# Editing a nanobody against an inhibitor I9 domain

The target is an inhibitor I9 domain-containing protein from Porphyromonas crevioricanis.

Target sequence: MAKIHPQLEQLLQTNEAKPMSVLLVMKEDSEVSSLGLQSYKTLTPNVISAILSPQEIRELSKKPEILAIEEDSEVEIL

Starting nanobody, numbered sequentially rather than by an antibody scheme: EVQLVESGGGLVQPGGSLRLSCTTSTSISGAIVAGWYRQAPGKQRELVASILKRGSTNYADSMKGRFTISRDNARNTVFLEMNNLTTEDTAVYYCNAIFRNDYGDIDNYWGQGTQVTVSS

Folding the sequences together gives this model.
């Protein structure tokens, strides 16, 4: 199965190098530090949020510790 | 304030099935992550399954395809389908949902839990 969610895959094909907010699903017992991210937020033991470029997203999708990546778009309005 | 209410727990024989429901007081479609955790007596609370806003799912390795998480945005509900239950699945199951608030911070909400008991 593709690790990059289809909706995010579409965004990556139409966006240049602009960073975007994504959610990363980690394999159980994986170390977030192994990903080399400068900035991230842990939401659950297996899900983290980060702002990443399209290149970073595609590189992360190749790592065995990453199970899925999806776009984290804003859905609520104040 | 978001409120989560679990239901569907109960007593079931080994090999049986249960479906847990978690209904939210607000639209579940706004949750960036929703999930189920469980806590057996004398053990720490552990992740069972999570589902992200766009539908990506994750399961604890010990569930090995016996459990399925899903969300029904129209009903503001997250489900956990549990099959082939064993006595080791006996626990209180908690619903969890994570929202991004208006300031960009993370708001983390938990339900009160529903008891699942697997016993012959």
């Amino acid at each position: 199965m593709a690790k990059i969610h289809p909706q995010l895959e579409q965004l990556l094909q139409t966006n240049e190098a602009k960073p975007m907010s994504v959610l990363l699903v980690m394999k159980e017992d994986s170390e977030v530090s192994s990903l080399g991210l400068q900035s991230y937020k842990t939401l659950t033991p297996n899900v983290i949020s980060a702002i990443l470029s399209p290149q970073e997203i595609r590189e992360l999708s190749k790592k065995p510790e990453i199970l899925a990546i999806e776009e984290d778009s804003e859905v609520e309005i104040l | 304030e978001v409120q989560l209410v679990e239901s569907g727990g109960g007593l079931v024989q080994p090999g049986g099935s249960l479906r847990l429901s978690c209904t939210t007081s607000t639209s579940i479609s706004g949750a960036i992550v929703a999930g189920w955790y469980r806590q057996a007596p004398g053990k720490q609370r552990e992740l069972v399954a999570s589902i992200l806003k766009r539908g990506s799912t994750n399961y604890a390795d010990s569930m090995k395809g016996r459990f399925t998480i899903s969300r029904d945005n129209a009903r503001n509900t997250v489900f956990l389908e549990m099959n082939n239950l064993t006595t080791e699945d006996t626990a209180v199951y908690y619903c969890n949902a994570i929202f991004r608030n208006d300031y960009g911070d993370i708001d983390n909400y938990w339900g009160q839990g529903t008891q699942v008991t697997v016993s012959s």

All structures here, and all verdicts on whether an edit strengthens, weakens or maintains binding, come from computation rather than measurement.

## 1. Candidate R54L

With the starting design as the current lead, what happens when leucine replaces R54 in the binder's CDR2?

Prediction: Affinity stays about the same, and the lead stands. Arginine forms a salt bridge with target E71 and a hydrogen bond to target S73, and leucine gives these up. It keeps the backbone hydrogen bonds and the packing against target H5 and E70, which suggests that these matter more than the charged tip.

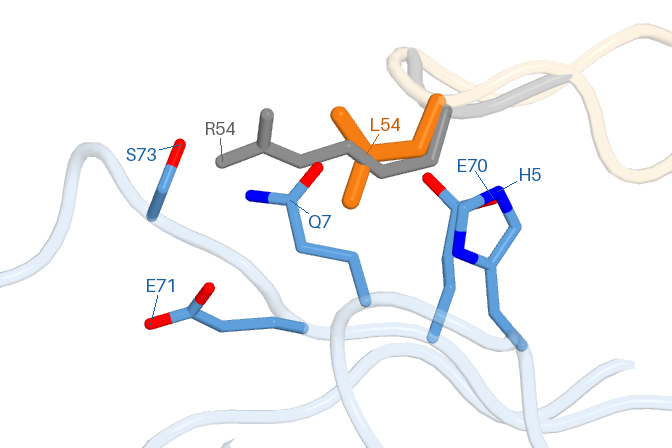
R54L beside target H5, Q7, E70, E71 and S73, with the old side chain gray, the new one orange and target residues blue, as in every close-up. These views use one predicted model apiece and draw its polar contacts as dashes; the text counts only contacts that most of the models share.

## 2. Candidate Y103R

What does a positive charge do in place of the binder's Y103, in CDR3?

Prediction: Binding is essentially unchanged, so the edit is dropped. Neither tyrosine nor arginine makes a lasting contact with the target, and the new charge apparently finds no partner.

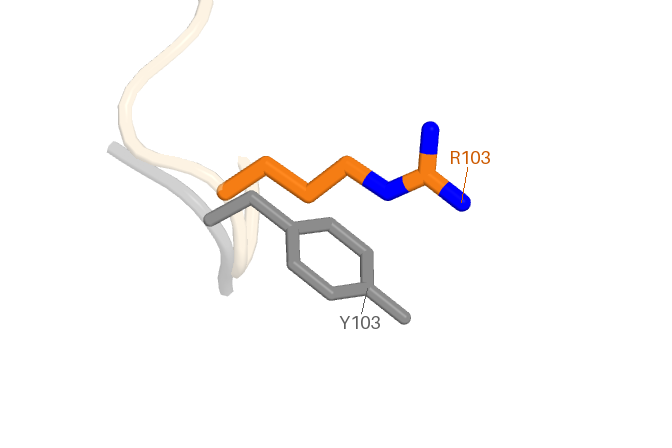
Y103R, with no target residue near enough to be drawn.

## 3. Candidate V33H

How does histidine compare with the binder's V33, in CDR1?

Prediction: Affinity decreases sharply, and valine stays. Valine rests against target T44 and V47, whereas histidine touches only V47. A larger, more polar ring is probably a poor match for a spot that a small hydrophobic side chain fills well.

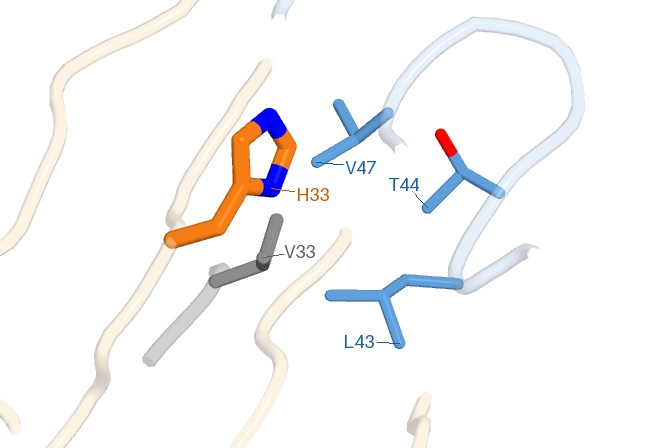
V33H with target L43, T44 and V47.

## 4. Candidate L52G

What follows from removing the side chain of the binder's L52, in CDR2?

Prediction: Binding is severely impaired, and the edit is discarded. Leucine lies against target L23, V25, V47 and E70, a largely hydrophobic patch on the target's strands. With glycine, the binder cannot be placed reliably, so there are no new contacts to inspect. The likely cause is that nothing is left to cover the patch.

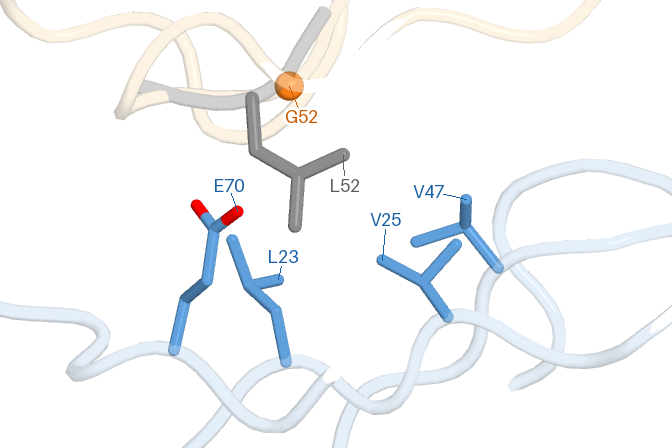
L52G with target L23, V25, V47 and E70.

## 5. Candidate R54P

What if the binder's R54 becomes proline?

Prediction: Affinity falls steeply, and the lead is unchanged. Arginine's backbone hydrogen bonds to target H5 and E70 survived the change to leucine, but proline yields no dependable model of the complex. It lacks an amide hydrogen and restricts backbone angles, so it plausibly disrupts the way this loop meets the target.

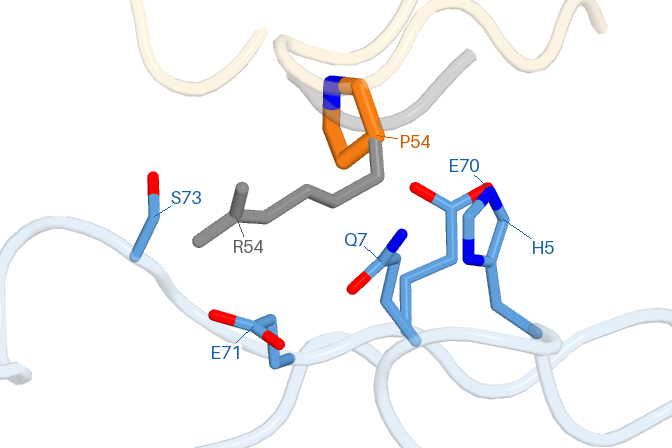
R54P with target H5, Q7, E70, E71 and S73.

## 6. Candidate I32V

Does shortening the binder's I32, in CDR1, make a difference?

Prediction: There is little effect on binding, and isoleucine is retained. Valine still contacts target L43 and also touches L23. Elsewhere, binder R100 gains a hydrogen bond to target S49, and binder D105 a salt bridge with target K41. Added contacts evidently do not guarantee a predicted gain.

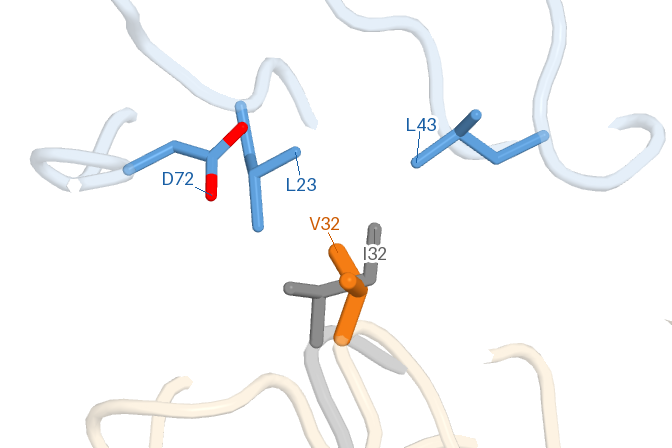
I32V with target L23, L43 and D72.

## 7. Candidate L52F

How does the aromatic ring of phenylalanine fare in place of the binder's L52?

Prediction: The edit greatly impairs binding and is set aside. Leucine's fit against target L23, V25, V47 and E70 gives way to an uncertain binding arrangement. Phenylalanine is hydrophobic too, so shape probably matters here: a broad, rigid ring may not fit where a branched chain does.

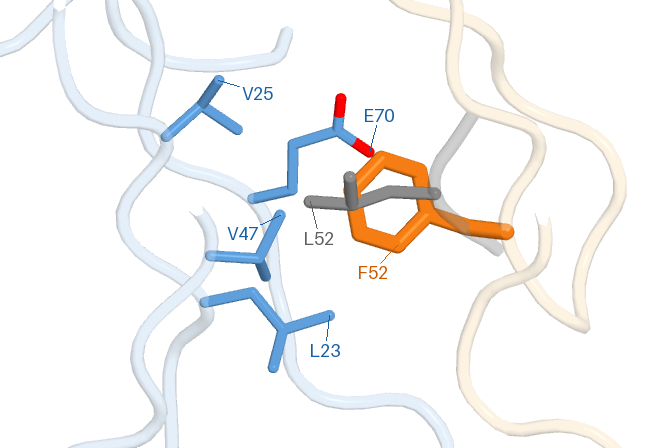
L52F with target L23, V25, V47 and E70.

## 8. Candidate K53G

What happens when the binder's K53, in CDR2, is cut back to glycine?

Prediction: Affinity holds roughly level, and the lead stays. Lysine's hydrogen bond to the backbone of target S73 disappears, while the binder's own backbone still bonds to target E70. As at position 54, the main chain seems to be the more useful part.

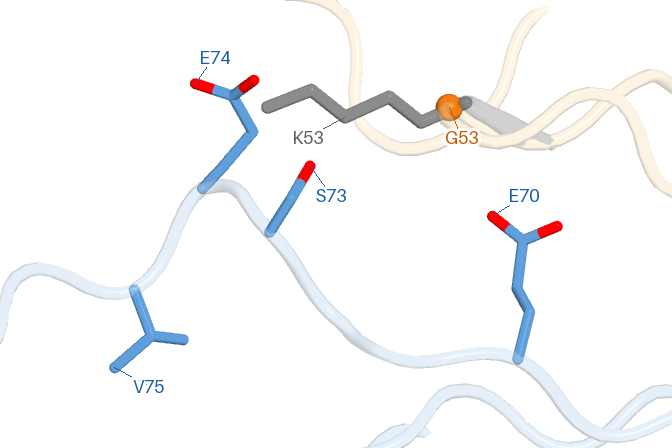
K53G with target E70, S73, E74 and V75.

## 9. Candidate V33F

What does phenylalanine do in place of the binder's V33?

Prediction: Affinity decreases, though less than with histidine, and the edit is not kept. The ring preserves the contacts with target T44 and V47, and binder R100 picks up a hydrogen bond to target S49. However, binder L52 loses touch with target V47. Both rings tried here may be too bulky, with the nonpolar one better tolerated.

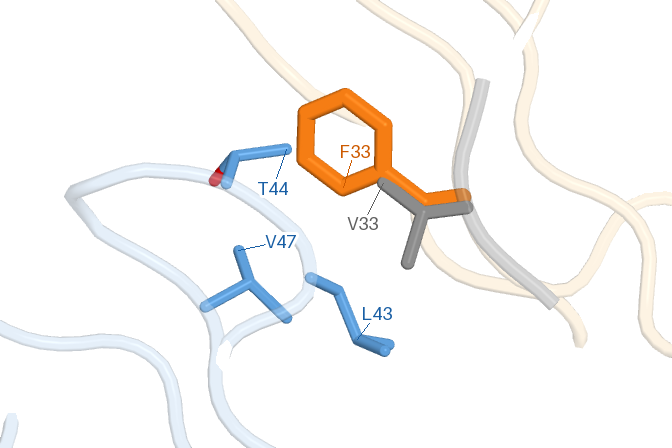
V33F with target L43, T44 and V47.

## 10. Candidate S56T

What is the effect of adding a methyl group to the binder's S56, in CDR2?

Prediction: The edit improves binding, and this candidate becomes the current lead. Like serine, threonine hydrogen-bonds to target E70 through its backbone and its hydroxyl.

The differences lie elsewhere. Hydrogen bonds appear from binder R54 to the backbone of target E71, from binder N58 to target N46, and from binder R100 to target S49, while binder V33 loses contact with target V47. Threonine's branching may steady the loop while preserving the hydroxyl that suits a glutamate partner.

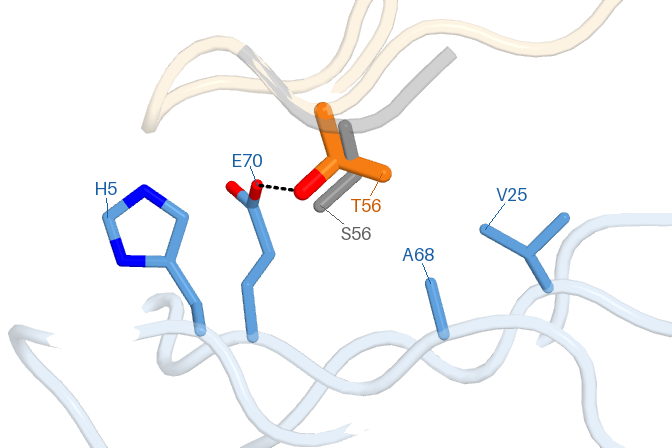
S56T with target H5, V25, A68 and E70.

## 11. Candidate I98V

With T56 in place, what happens if the binder's I98, in CDR3, is shortened to valine?

Prediction: Affinity increases, and the current lead now carries S56T and I98V. Isoleucine presses on target L43, whereas valine only grazes L43 and T44.

Binder I32 now reaches target L23, binder V33 regains target V47, and binder R54 bonds to target Q7. In exchange, binder Y37 leaves target P45, and the bonds from binder R54 to the target's E71 backbone and from binder N58 to target N46 vanish. The smaller side chain may let CDR1 settle closer, but these mixed changes do not clearly explain the gain.

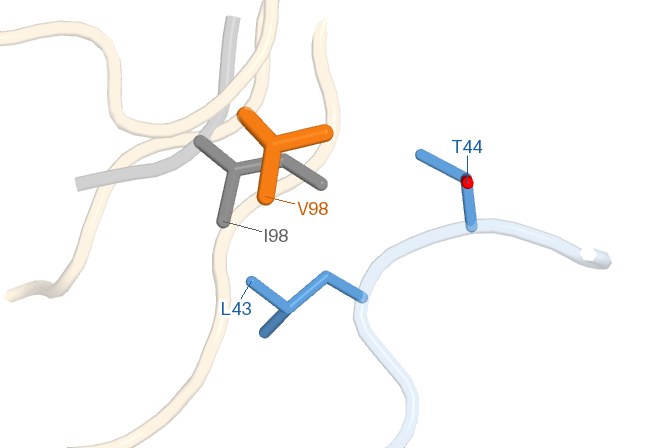
I98V with target L43 and T44.

## 12. Candidate R54A

How does the new lead respond to alanine in place of the binder's R54?

Prediction: Binding is about equal, so arginine remains. Alanine gives up the contacts with target Q7, E71 and S73, yet keeps the packing and backbone hydrogen bonds at target H5 and E70. Even a methyl group seems sufficient when the backbone can do its job.

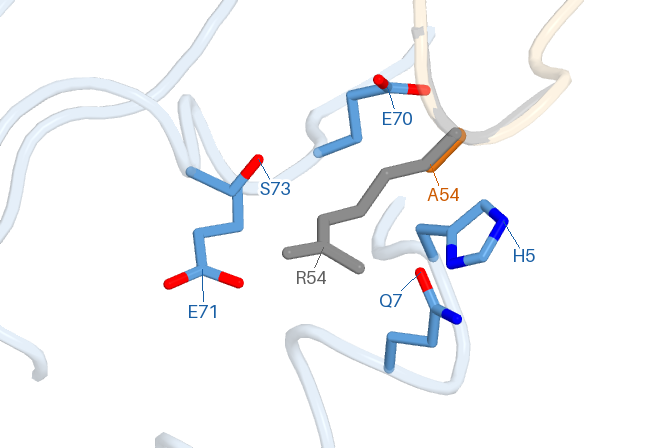
R54A with target H5, Q7, E70, E71 and S73.

## 13. Candidate R100L

What comes of exchanging the binder's R100, in CDR3, for leucine?

Prediction: Affinity drops a long way, and the edit is rejected. Arginine forms a salt bridge with target D72 and a hydrogen bond to target S49. Leucine can make neither and merely brushes target K41 and L43. Binder R54 regains its bond to the target's E71 backbone, without rescuing the candidate. Unlike position 54, this position appears to need its charge.

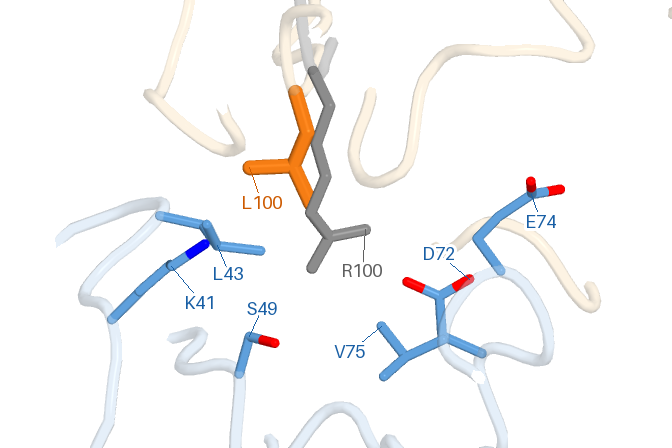
R100L with target K41, L43, S49, D72, E74 and V75.

## 14. Candidate R54L

What does leucine at binder position 54 do now that T56 and V98 are present?

Prediction: Binding is again largely unaffected, and the lead holds. The links to target Q7, E71 and S73 go, the packing and backbone bonds at target H5 and E70 persist, and binder K53 comes to rest on target E74. Tolerance of leucine thus carries across both backgrounds.

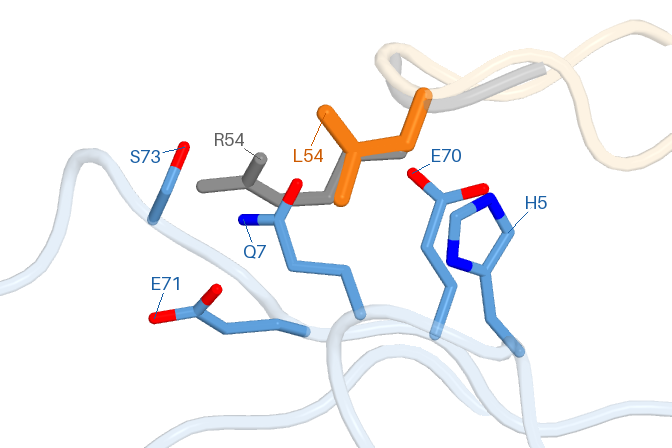
R54L in the updated lead, with target H5, Q7, E70, E71 and S73.

## 15. Candidate G104F

What happens when the binder's G104, in CDR3, acquires a phenyl ring?

Prediction: Affinity barely moves, and glycine is kept. Either residue makes a backbone hydrogen bond to target K41. The ring adds no contact, so it presumably has nothing on the target to lean against.

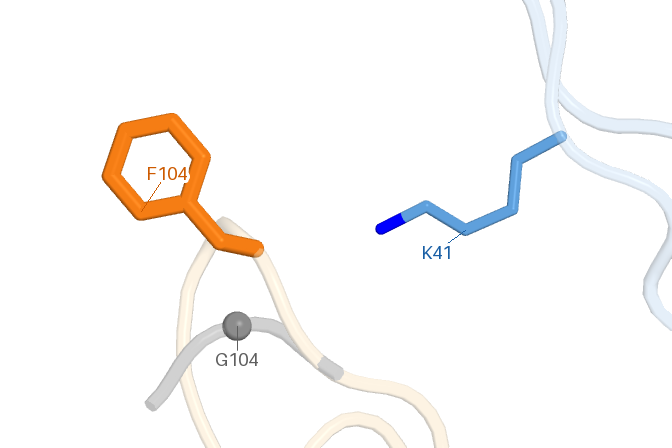
G104F with target K41.

## 16. Candidate L52E

How does glutamate perform in place of the binder's L52?

Prediction: Binding is strongly impaired, and leucine stays. In the current lead, leucine covers target L23, V25 and E70, while the glutamate variant has no trustworthy docked position. A carboxylate would face hydrophobic residues and the like charge of E70, both probably unfavorable.

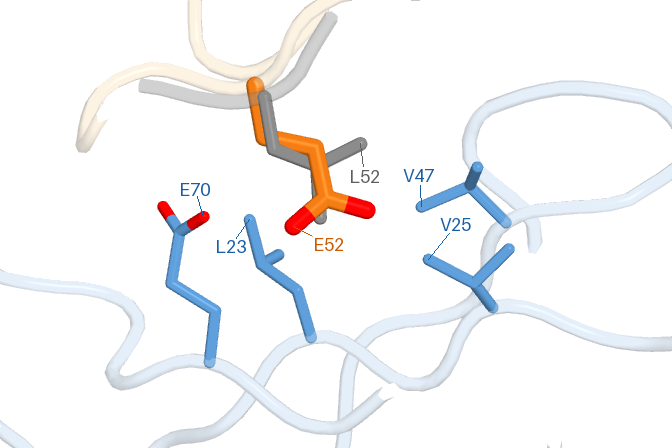
L52E with target L23, V25, V47 and E70.

## 17. Candidate L52T

And what about threonine at binder position 52?

Prediction: Affinity decreases greatly, leaving the lead as it is. Threonine still touches target L23 and E70 and even adds a hydrogen bond to E70. But it no longer reaches target V25, and binder K53 and T56 lose their backbone bonds to target E70. Taken together, the variants suggest that leucine's size and shape both fill the patch and align the surrounding loop.

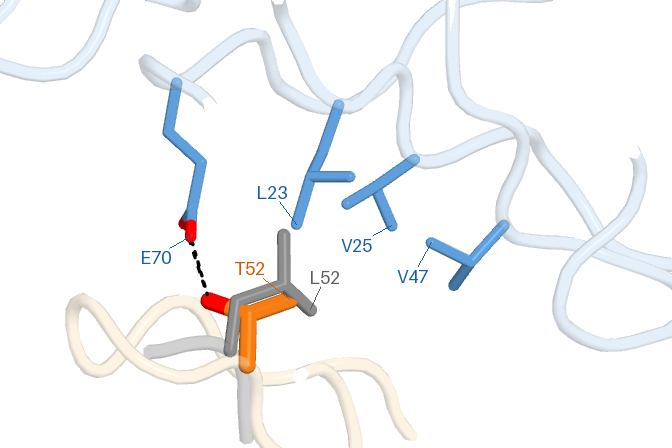
L52T with target L23, V25, V47 and E70.

## 18. Candidate R100K

What happens if lysine supplies the positive charge in place of the binder's R100?

Prediction: The edit impairs binding, though less than leucine does, and is not adopted. Lysine keeps the salt bridge with target D72 but loses the hydrogen bond to target S49, while binder R54 again bonds to the target's E71 backbone. Charge seems to provide part of the benefit, and arginine's reach and broader hydrogen-bonding group may provide the rest.

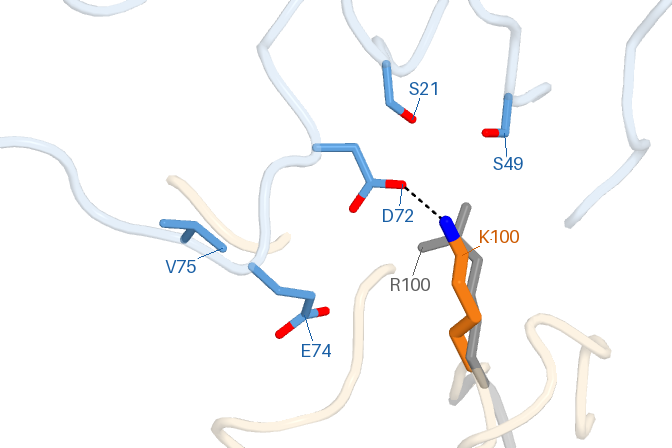
R100K with target S21, S49, D72, E74 and V75.

## 19. Candidate I32R

What does arginine do in place of the binder's I32?

Prediction: Affinity increases, and this candidate takes over as the current lead. Arginine gives up target L23 but still lies against L43, and it adds a salt bridge with target D72. Its long stem can apparently do isoleucine's packing job while its tip reaches an acid, something valine could not offer.

Binder K53 and R100 gain hydrogen bonds to the target backbone at S73 and D72 respectively, and binder V98 closes up on target L43. The contacts of binder V33 with target V47, binder R54 with target Q7, and binder G104 with target K41 are lost.

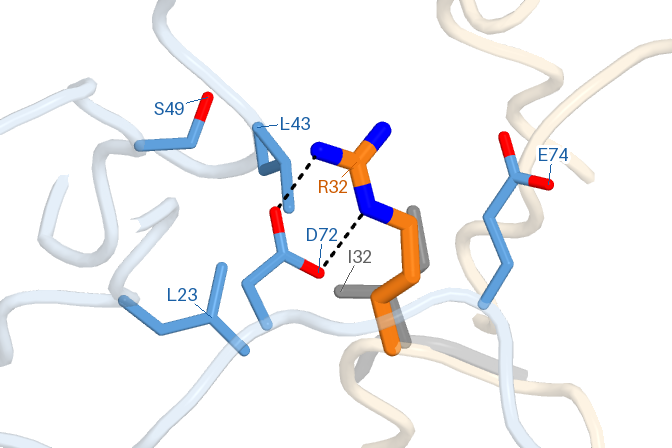
I32R with target L23, L43, S49, D72 and E74.

## The final design

The best design overall combines S56T, I98V and I32R. It is predicted to bind far better than the starting nanobody, and its interface is modelled with confidence.

Final sequence: EVQLVESGGGLVQPGGSLRLSCTTSTSISGARVAGWYRQAPGKQRELVASILKRGTTNYADSMKGRFTISRDNARNTVFLEMNNLTTEDTAVYYCNAVFRNDYGDIDNYWGQGTQVTVSS

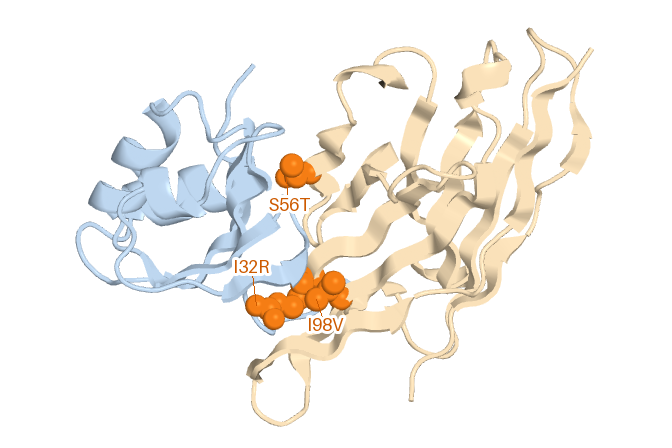
The whole final complex, with the target pale blue, the binder pale orange and the side chains that differ from the start as orange spheres.

## What does this target want from a binder?

The predictions favor compact, nonpolar side chains against the target's strands. Leucine at binder position 52 covers target L23 and V25, and the smaller, aromatic, polar and acidic replacements tried all fare far worse. Around target L43 and T44, valine is favored over either ring at binder position 33, and over isoleucine at 98.

At target E70, they favor a CDR2 backbone able to hydrogen-bond through binder positions 53, 54 and 56, with threonine preferred to serine at 56. The side chains at 53 and 54 appear dispensable, but proline at 54 is to be avoided.

Near target D72, they favor arginine at binder positions 32 and 100. In the final model, both pair with D72, and binder R100 also pairs with target E74. Lysine is only a partial substitute at 100, and leucine a poor one. Charge or bulk that meets no partner, as at binder positions 103 and 104, brings no predicted benefit.